Student: The target is the thiosulfate oxidation carrier protein SoxY from an unclassified Hydrogenobaculum.

Target sequence: MLDRRELFKLGTGAWLGLALAPILEVPILSIGAPATPQEDAKSLEKIEKSLQKVFGKSLKDVKQDPKVKLSSPTIAENGLHVPVSVEADYPIEDIKSLHIFVDENPDPHISYIELTPLSGKAFFQVPIRMAQSSYVRGIALLKDGSLVGDFKFTKVTVGGCG

Starting minibinder: MKREEILEIAEKVFKVPINPFTTEGPLFSFFLLRKGKIPIAVALYEDDDGRIVAEILYDGEIYELEADNKKEPIAEFLEDVAEAVDELVQ

The two are predicted to dock like this:
């Protein structure tokens, strides 16, 4: 019986709307600017070490693939509860696991799931913690050992410790 | 508490296939698998007072349940989480 304790809605629907509210910060006035900030050398070294640890591979081994869709807000006002999903348009039997990386977190390999036939489809949705503004990467490890992925830069207004 | 113990309890309580996943922050997290539907995510945290807190991700929204106190048995708490999930999906 639910009335023994209260269920709180954290209001992520309103937060998703707020995360999109500063569309003006999408660089209409800066059309020539990069769509995402360039990472510095320390951040690149950290994500490279993480990928090497998790997969034995480097960032260049992750193929950008339109069949992999990462959903992450452009702006997250609360880094403690950033709604992220990874979907791969591959047969579930071809996928070993889905992974989420946040380059600027202390440990970039923040989430993963190993898929089973019972999963129904190759989809992984989770609220994540982001320590600061960062690339968010969705990577599918295929059973043939290849890596396919997508990425997006998410700005964080109030960072979450992760 | 061991992940295997929580998984066994959750499998009994929720009565649907469960797929554990790893994410930074929660003590334990898993999907409730639903045939042909987006899974429901459940993540268990320990708050600063030592209480277990469940976050439920359903239909793009995050919902939260808190244990009554830090001594509440996990199985009783997960039964209430299951009731909350049932009410959310109705």
């Amino acid at each position: 019986m639910l009335d023994r304790r209260e269920l709180f809605k954290l209001g992520t629907g309103a937060w998703l709307g707020l995360a999109l509210a500063p569309i003006l910060e999408v660089p209409i006035l800066s059309i020539g600017a990069p769509a995402t900030p360039q990472e510095d050398a320390k951040s690149l070294e950290k994500i490279e070490k993480s990928l090497q640890k998790v997969f034995g591979k480097s960032l260049k081994d992750v193929k950008q693939d339109p069949k992999v869709k990462l959903s992450s807000p452009t702006i997250a006002e609360n880094g403690l509860h950033v709604p992220v999903s990874v979907e791969a348009d591959y047969p579930i039997e071809d996928i070993k696991s889905l992974h989420i990386f946040v380059d600027e977190n202390p440990d970039p390999h923040i989430s993963y799931i190993e898929l089973t036939p019972l999963s129904g489809k190759a989809f992984f949705q989770v609220p994540i913690r982001m320590a600061q503004s960062s690339y968010v990467r969705g990577i599918a490890l295929l059973k043939d050992g290849s890596l396919v992925g997508d990425f997006k830069f998410t700005k964080v207004t109030v960072g979450g410790c992760g | 508490m061991k992940r295997e113990e929580i998984l066994e309890i959750a499998e009994k309580v929720f009565k649907v296939p469960i797929n554990p996943f790893t994410t930074e922050g929660p003590l334990f997290s898993f999907f409730l698998l639903r045939k042909g539907k987006i899974p429901i995510a459940v993540a268990l945290y320990e708050d600063d007072d030592g209480r277990i807190v469940a976050e439920i991700l359903y239909d793009g929204e995050i919902y939260e349940l808190e244990a009554d106190n830090k001594k509440e048995p996990i199985a009783e708490f997960l039964e209430d989480v299951a009731e909350a999930v049932d009410e959310l999906v109705q």

Tutor: All structures and effects here come from comparing predicted complexes, so none is measured.

Student: What do the binder mutations E24->I, L65->M and L88->M do?

Tutor: They are predicted to be harmless, and the starting design stays. In a binder loop, isoleucine gives up E24's hydrogen bond to target N105 but keeps the backbone bond to target I110 and adds contact with D107. The methionines make less contact with the target's R5 and L7.

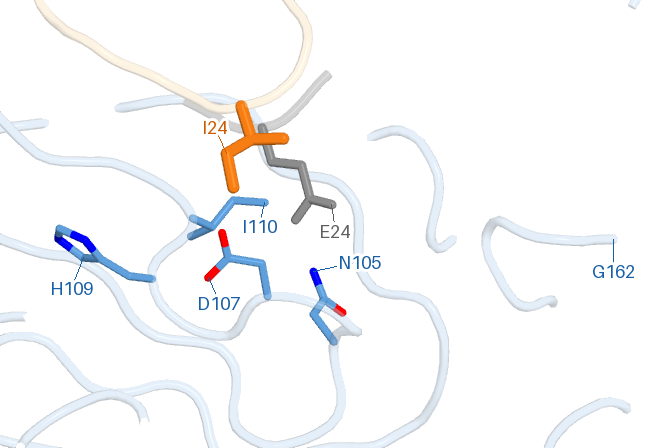
Binder E24->I near target N105, D107 and I110, with the old side chain gray, the new one orange and target residues blue. Each close-up shows one of several predicted models, with close polar atoms joined by dashes; the text goes by what most predictions agree on, which may be fewer bonds.

Student: What about E87->S?

Tutor: Predicted binding is about the same. This helix position loses its contact with target L2, which appears dispensable.

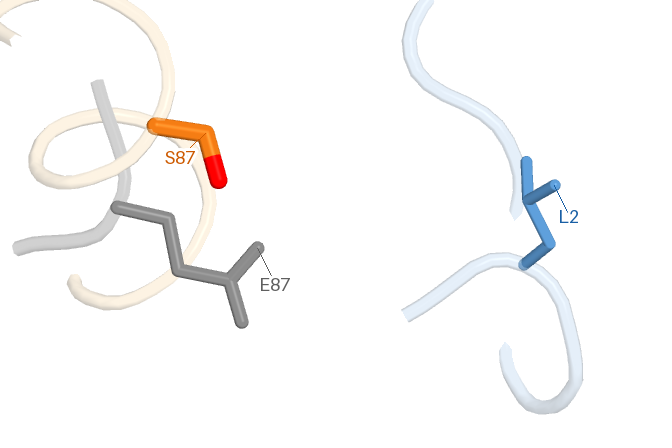
Binder E87->S near target L2.

Student: And Y63->F, A67->Y and E76->V?

Tutor: Little change is expected. The binder's strand residue 63 lies against target L7 and K9 with or without its hydroxyl. Positions 67 and 76 only brushed the target and now have no lasting contact.

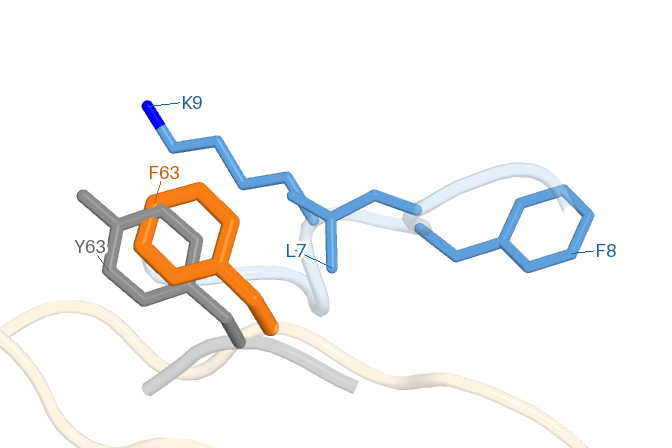
Binder Y63->F near target L7, F8 and K9.

Student: How does A41->V fare?

Tutor: It is expected to hurt badly. The binder's A41 sits in a strand, just grazing target Q125, and with valine no reliable complex emerges. There may be no room for a branched side chain.

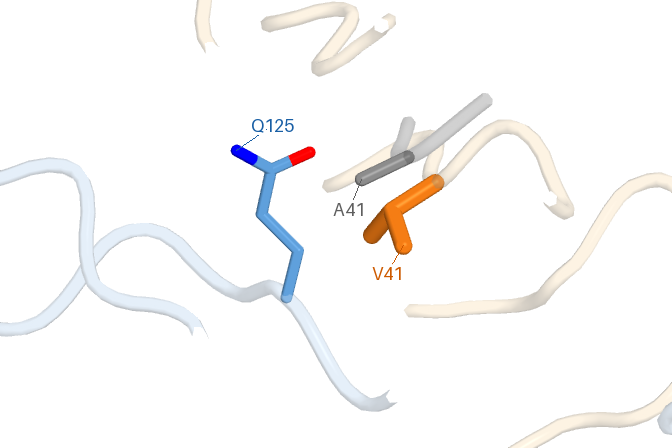
Binder A41->V near target Q125.

Student: What happens with F77->D?

Tutor: It is predicted to destabilize the complex severely. The binder's F77 rests against target R5 from a helix. Aspartate could in principle pair with that arginine, yet the binding arrangement becomes uncertain. Perhaps the ring also supports the binder's own fold.

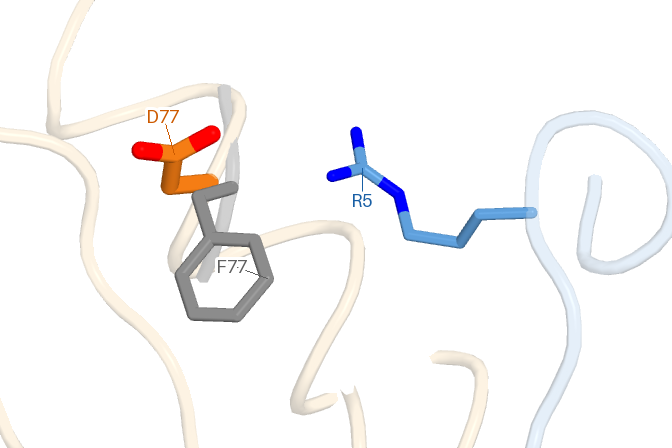
Binder F77->D near target R5, with the variant overlaid on the earlier design's pose.

Student: And I38->V?

Tutor: It is predicted to be harmless, with no gain. Either hydrophobic side chain reaches target F123 from this binder loop.

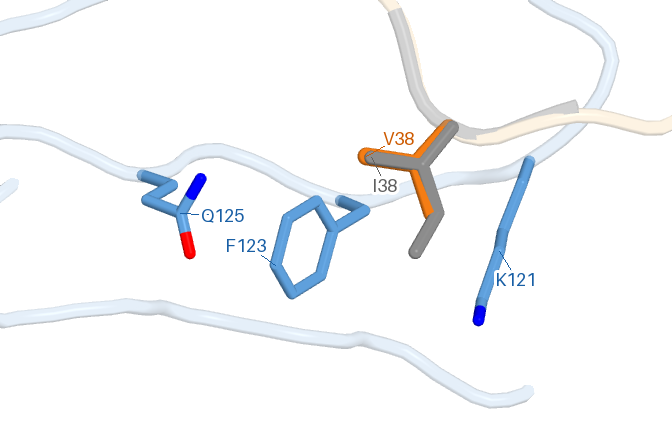
Binder I38->V near target K121, F123 and Q125.

Student: What about P17->K, E24->A and L57->V?

Tutor: Together they are computed to be unfavorable, and the binder's placement becomes unreliable. Its P17 grazed target L118, E24 engaged target N105 and I110, and L57 covered target Q125, V126 and P127. Shortening that leucine could loosen the strand contact, but no mutation is isolated here.

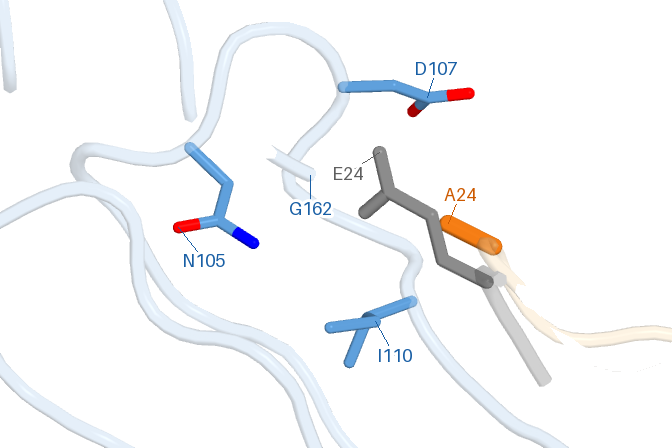
Binder E24->A near target N105, D107 and I110, with the variant overlaid on the earlier design's pose.

Student: What does T23->S do?

Tutor: Predicted binding is much stronger, making this the best design so far. In its binder loop, threonine hydrogen-bonded to target S111 and leaned on V126, whereas serine only skims them. Elsewhere, the backbone of binder P39 gains a hydrogen bond to target Q125, binder A41 settles against that glutamine, and binder L57 reaches target P83. Removing a methyl group may let the whole binder seat better.

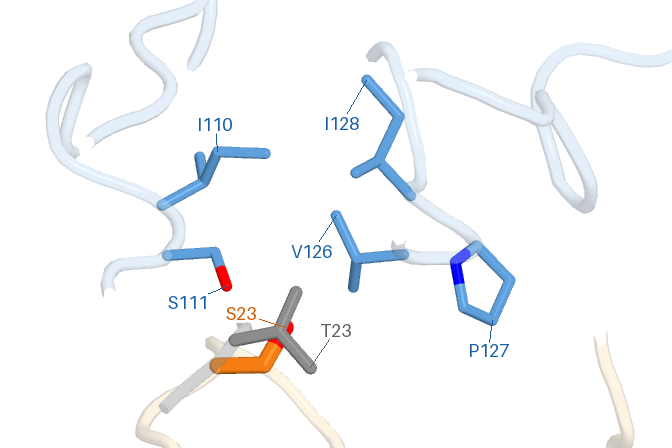
Binder T23->S near target I110, S111 and V126.

Student: With S23 in place, what about I40->V, E66->T and D68->E?

Tutor: They are expected to hurt. Binder position 40 grazes target Q125 either way, but target R5 loses its backbone hydrogen bond from binder E66 and its salt bridge with binder D68. Those losses may be the cost, though the mutations came together.

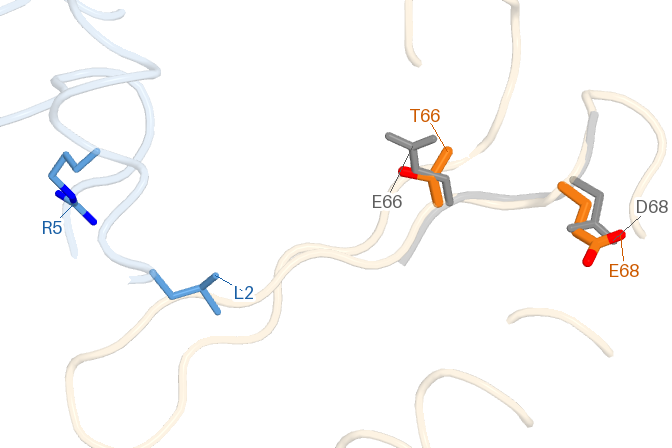
Binder D68->E and E66->T near target L2 and R5.

Student: And E24->L, L33->Y and R51->Y?

Tutor: This candidate is predicted to stabilize the complex and becomes the best design so far. In the S23 design, binder E24 sat close to target D107, another negative charge. Leucine removes that likely repulsion, contacts D107 and I110, and keeps the backbone bond to I110. The binder's larger Y33 extends from target L118 to S119, while position 51 stays off the target. Either loop mutation could be responsible.

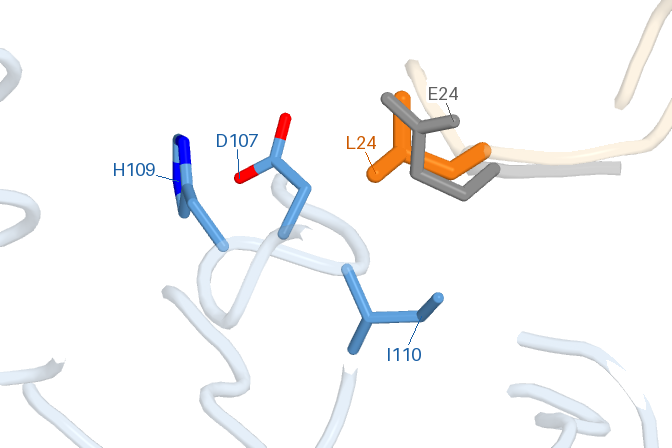
Binder E24->L near target D107, H109 and I110.

Student: How do N19->Y, Y45->K and E66->Q fare?

Tutor: They are predicted to be very harmful, leaving no dependable model of the complex. Binder N19 hydrogen-bonded to the backbone of target E114, beside I113 and T116, where a bulky ring may not fit. Binder Y45 lay against target R129, which could repel a lysine. Binder E66 had no stable contact, so the other two are likelier causes.

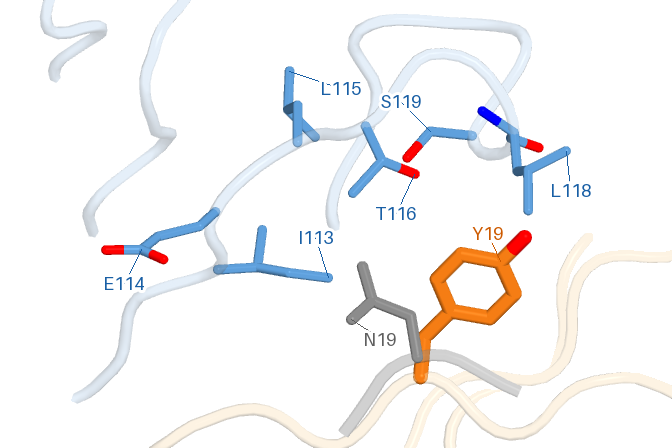
Binder N19->Y near target I113, E114 and T116.

Student: What about L24->Y, E61->D and D80->H?

Tutor: Predicted binding is far weaker. Binder Y24 keeps its hold on target I110 but loses D107. Binder D61 gains a salt bridge with target K9, and binder H80 a hydrogen bond to target R5. However, binder P39 and A41 let go of target Q125, and binder I62 leaves target V82. New bonds to the target's N-terminal segment apparently cannot offset poorer seating on its strands.

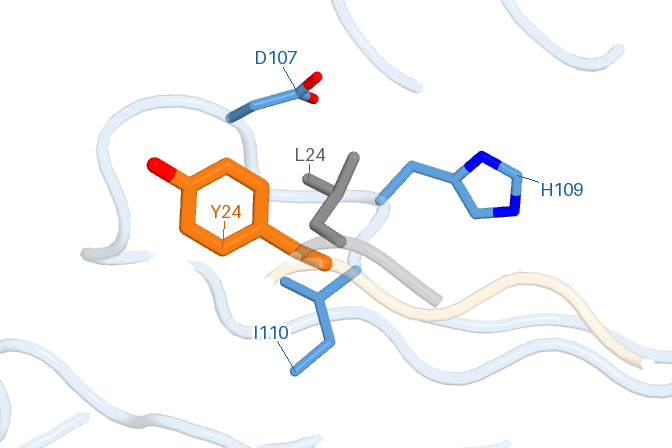
Binder L24->Y near target D107, H109 and I110.

Student: And T22->R, F31->M and E64->P?

Tutor: They are expected to help, and this candidate becomes the best design so far. Binder R22 preserves threonine's backbone bonds to target S111 and Y112. The flexible M31, in a binder strand, keeps target I113 and Q125 while trading F124 for F123. Proline has no backbone NH, and at binder position 64 the backbone bond to target F8 disappears. Meanwhile, binder A43 meets target P127, and binder L57 gains a backbone bond to target Q125. Closer strand contact may explain the gain, but no single mutation can take the credit.

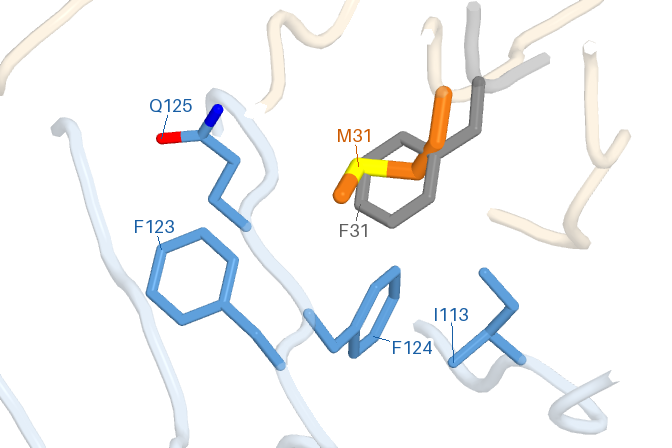
Binder F31->M near target I113, F123, F124 and Q125.

Student: What do P26->S, I40->V and D47->E do?

Tutor: Predicted binding hardly moves, so they are not kept. Binder position 26 stays off the target, and 40 still grazes target Q125. The longer binder E47 forms a salt bridge with target R129, but binder L57 loses its backbone bond to Q125, so the effects may cancel.

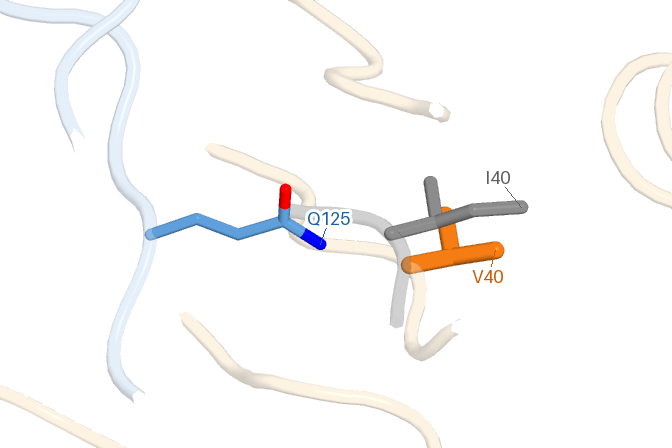
Binder I40->V near target Q125.

Student: And K37->D, E66->T and D68->E?

Tutor: They are predicted to be harmless but bring no benefit. Binder positions 37 and 66 have no lasting target contact before or after, and 68 loses a salt bridge, now with target R4. The last two mutations were in an earlier unfavorable candidate, so their cost may depend on the rest of the design.

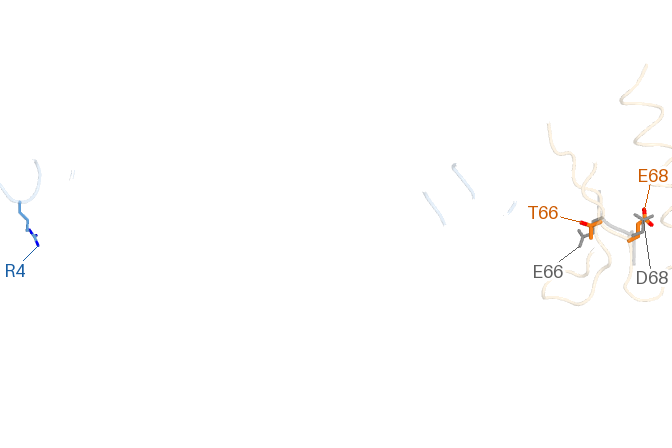
Binder D68->E and E66->T near target R4.

Student: Which design is best overall?

Tutor: The one carrying T22->R, T23->S, E24->L, F31->M, L33->Y, R51->Y and E64->P. Its predicted binding is far stronger than at the start, and its interface is modelled with confidence.

Final sequence: MKREEILEIAEKVFKVPINPFRSLGPLFSFMLYRKGKIPIAVALYEDDDGYIVAEILYDGEIYPLEADNKKEPIAEFLEDVAEAVDELVQ

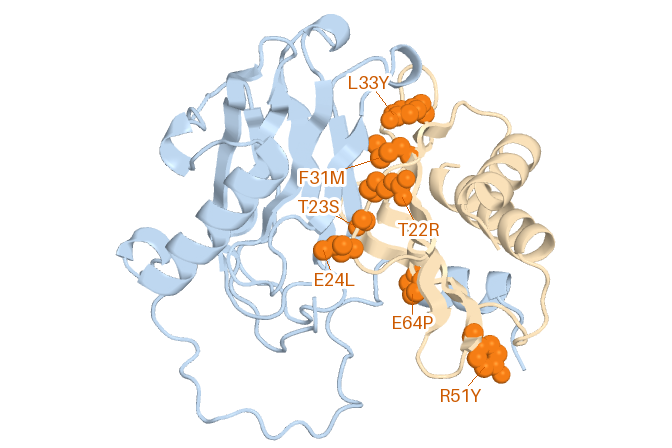
The whole final complex, with the target pale blue, the binder pale orange and side chains that differ from the start as orange spheres.

Student: So what does this target want from a binder?

Tutor: The predictions favor a close fit along two target stretches, I110 to E114 and F123 to P127. Against the first, the binder uses the backbone of positions 22 and 24, polar N19 and a small serine at 23, the only mutation favorable on its own. Leucine at 24 appears to suit the spot beside target D107. Hydrophobic F21 and M31 span both stretches, while P39, L57, I62 and the small A41 and A43 line the second, with backbone bonds to target Q125. Binder Y33 and Y45 cover the edges at target L118 and R129.

The predictions argue against valine at binder position 41 and aspartate at 77. Less certainly, since these came in groups, they disfavor tyrosine at 19 or 24, lysine at 45 and a shorter side chain at 57. Added salt bridges at the periphery bring no predicted gain in candidates that also lose contact with target Q125.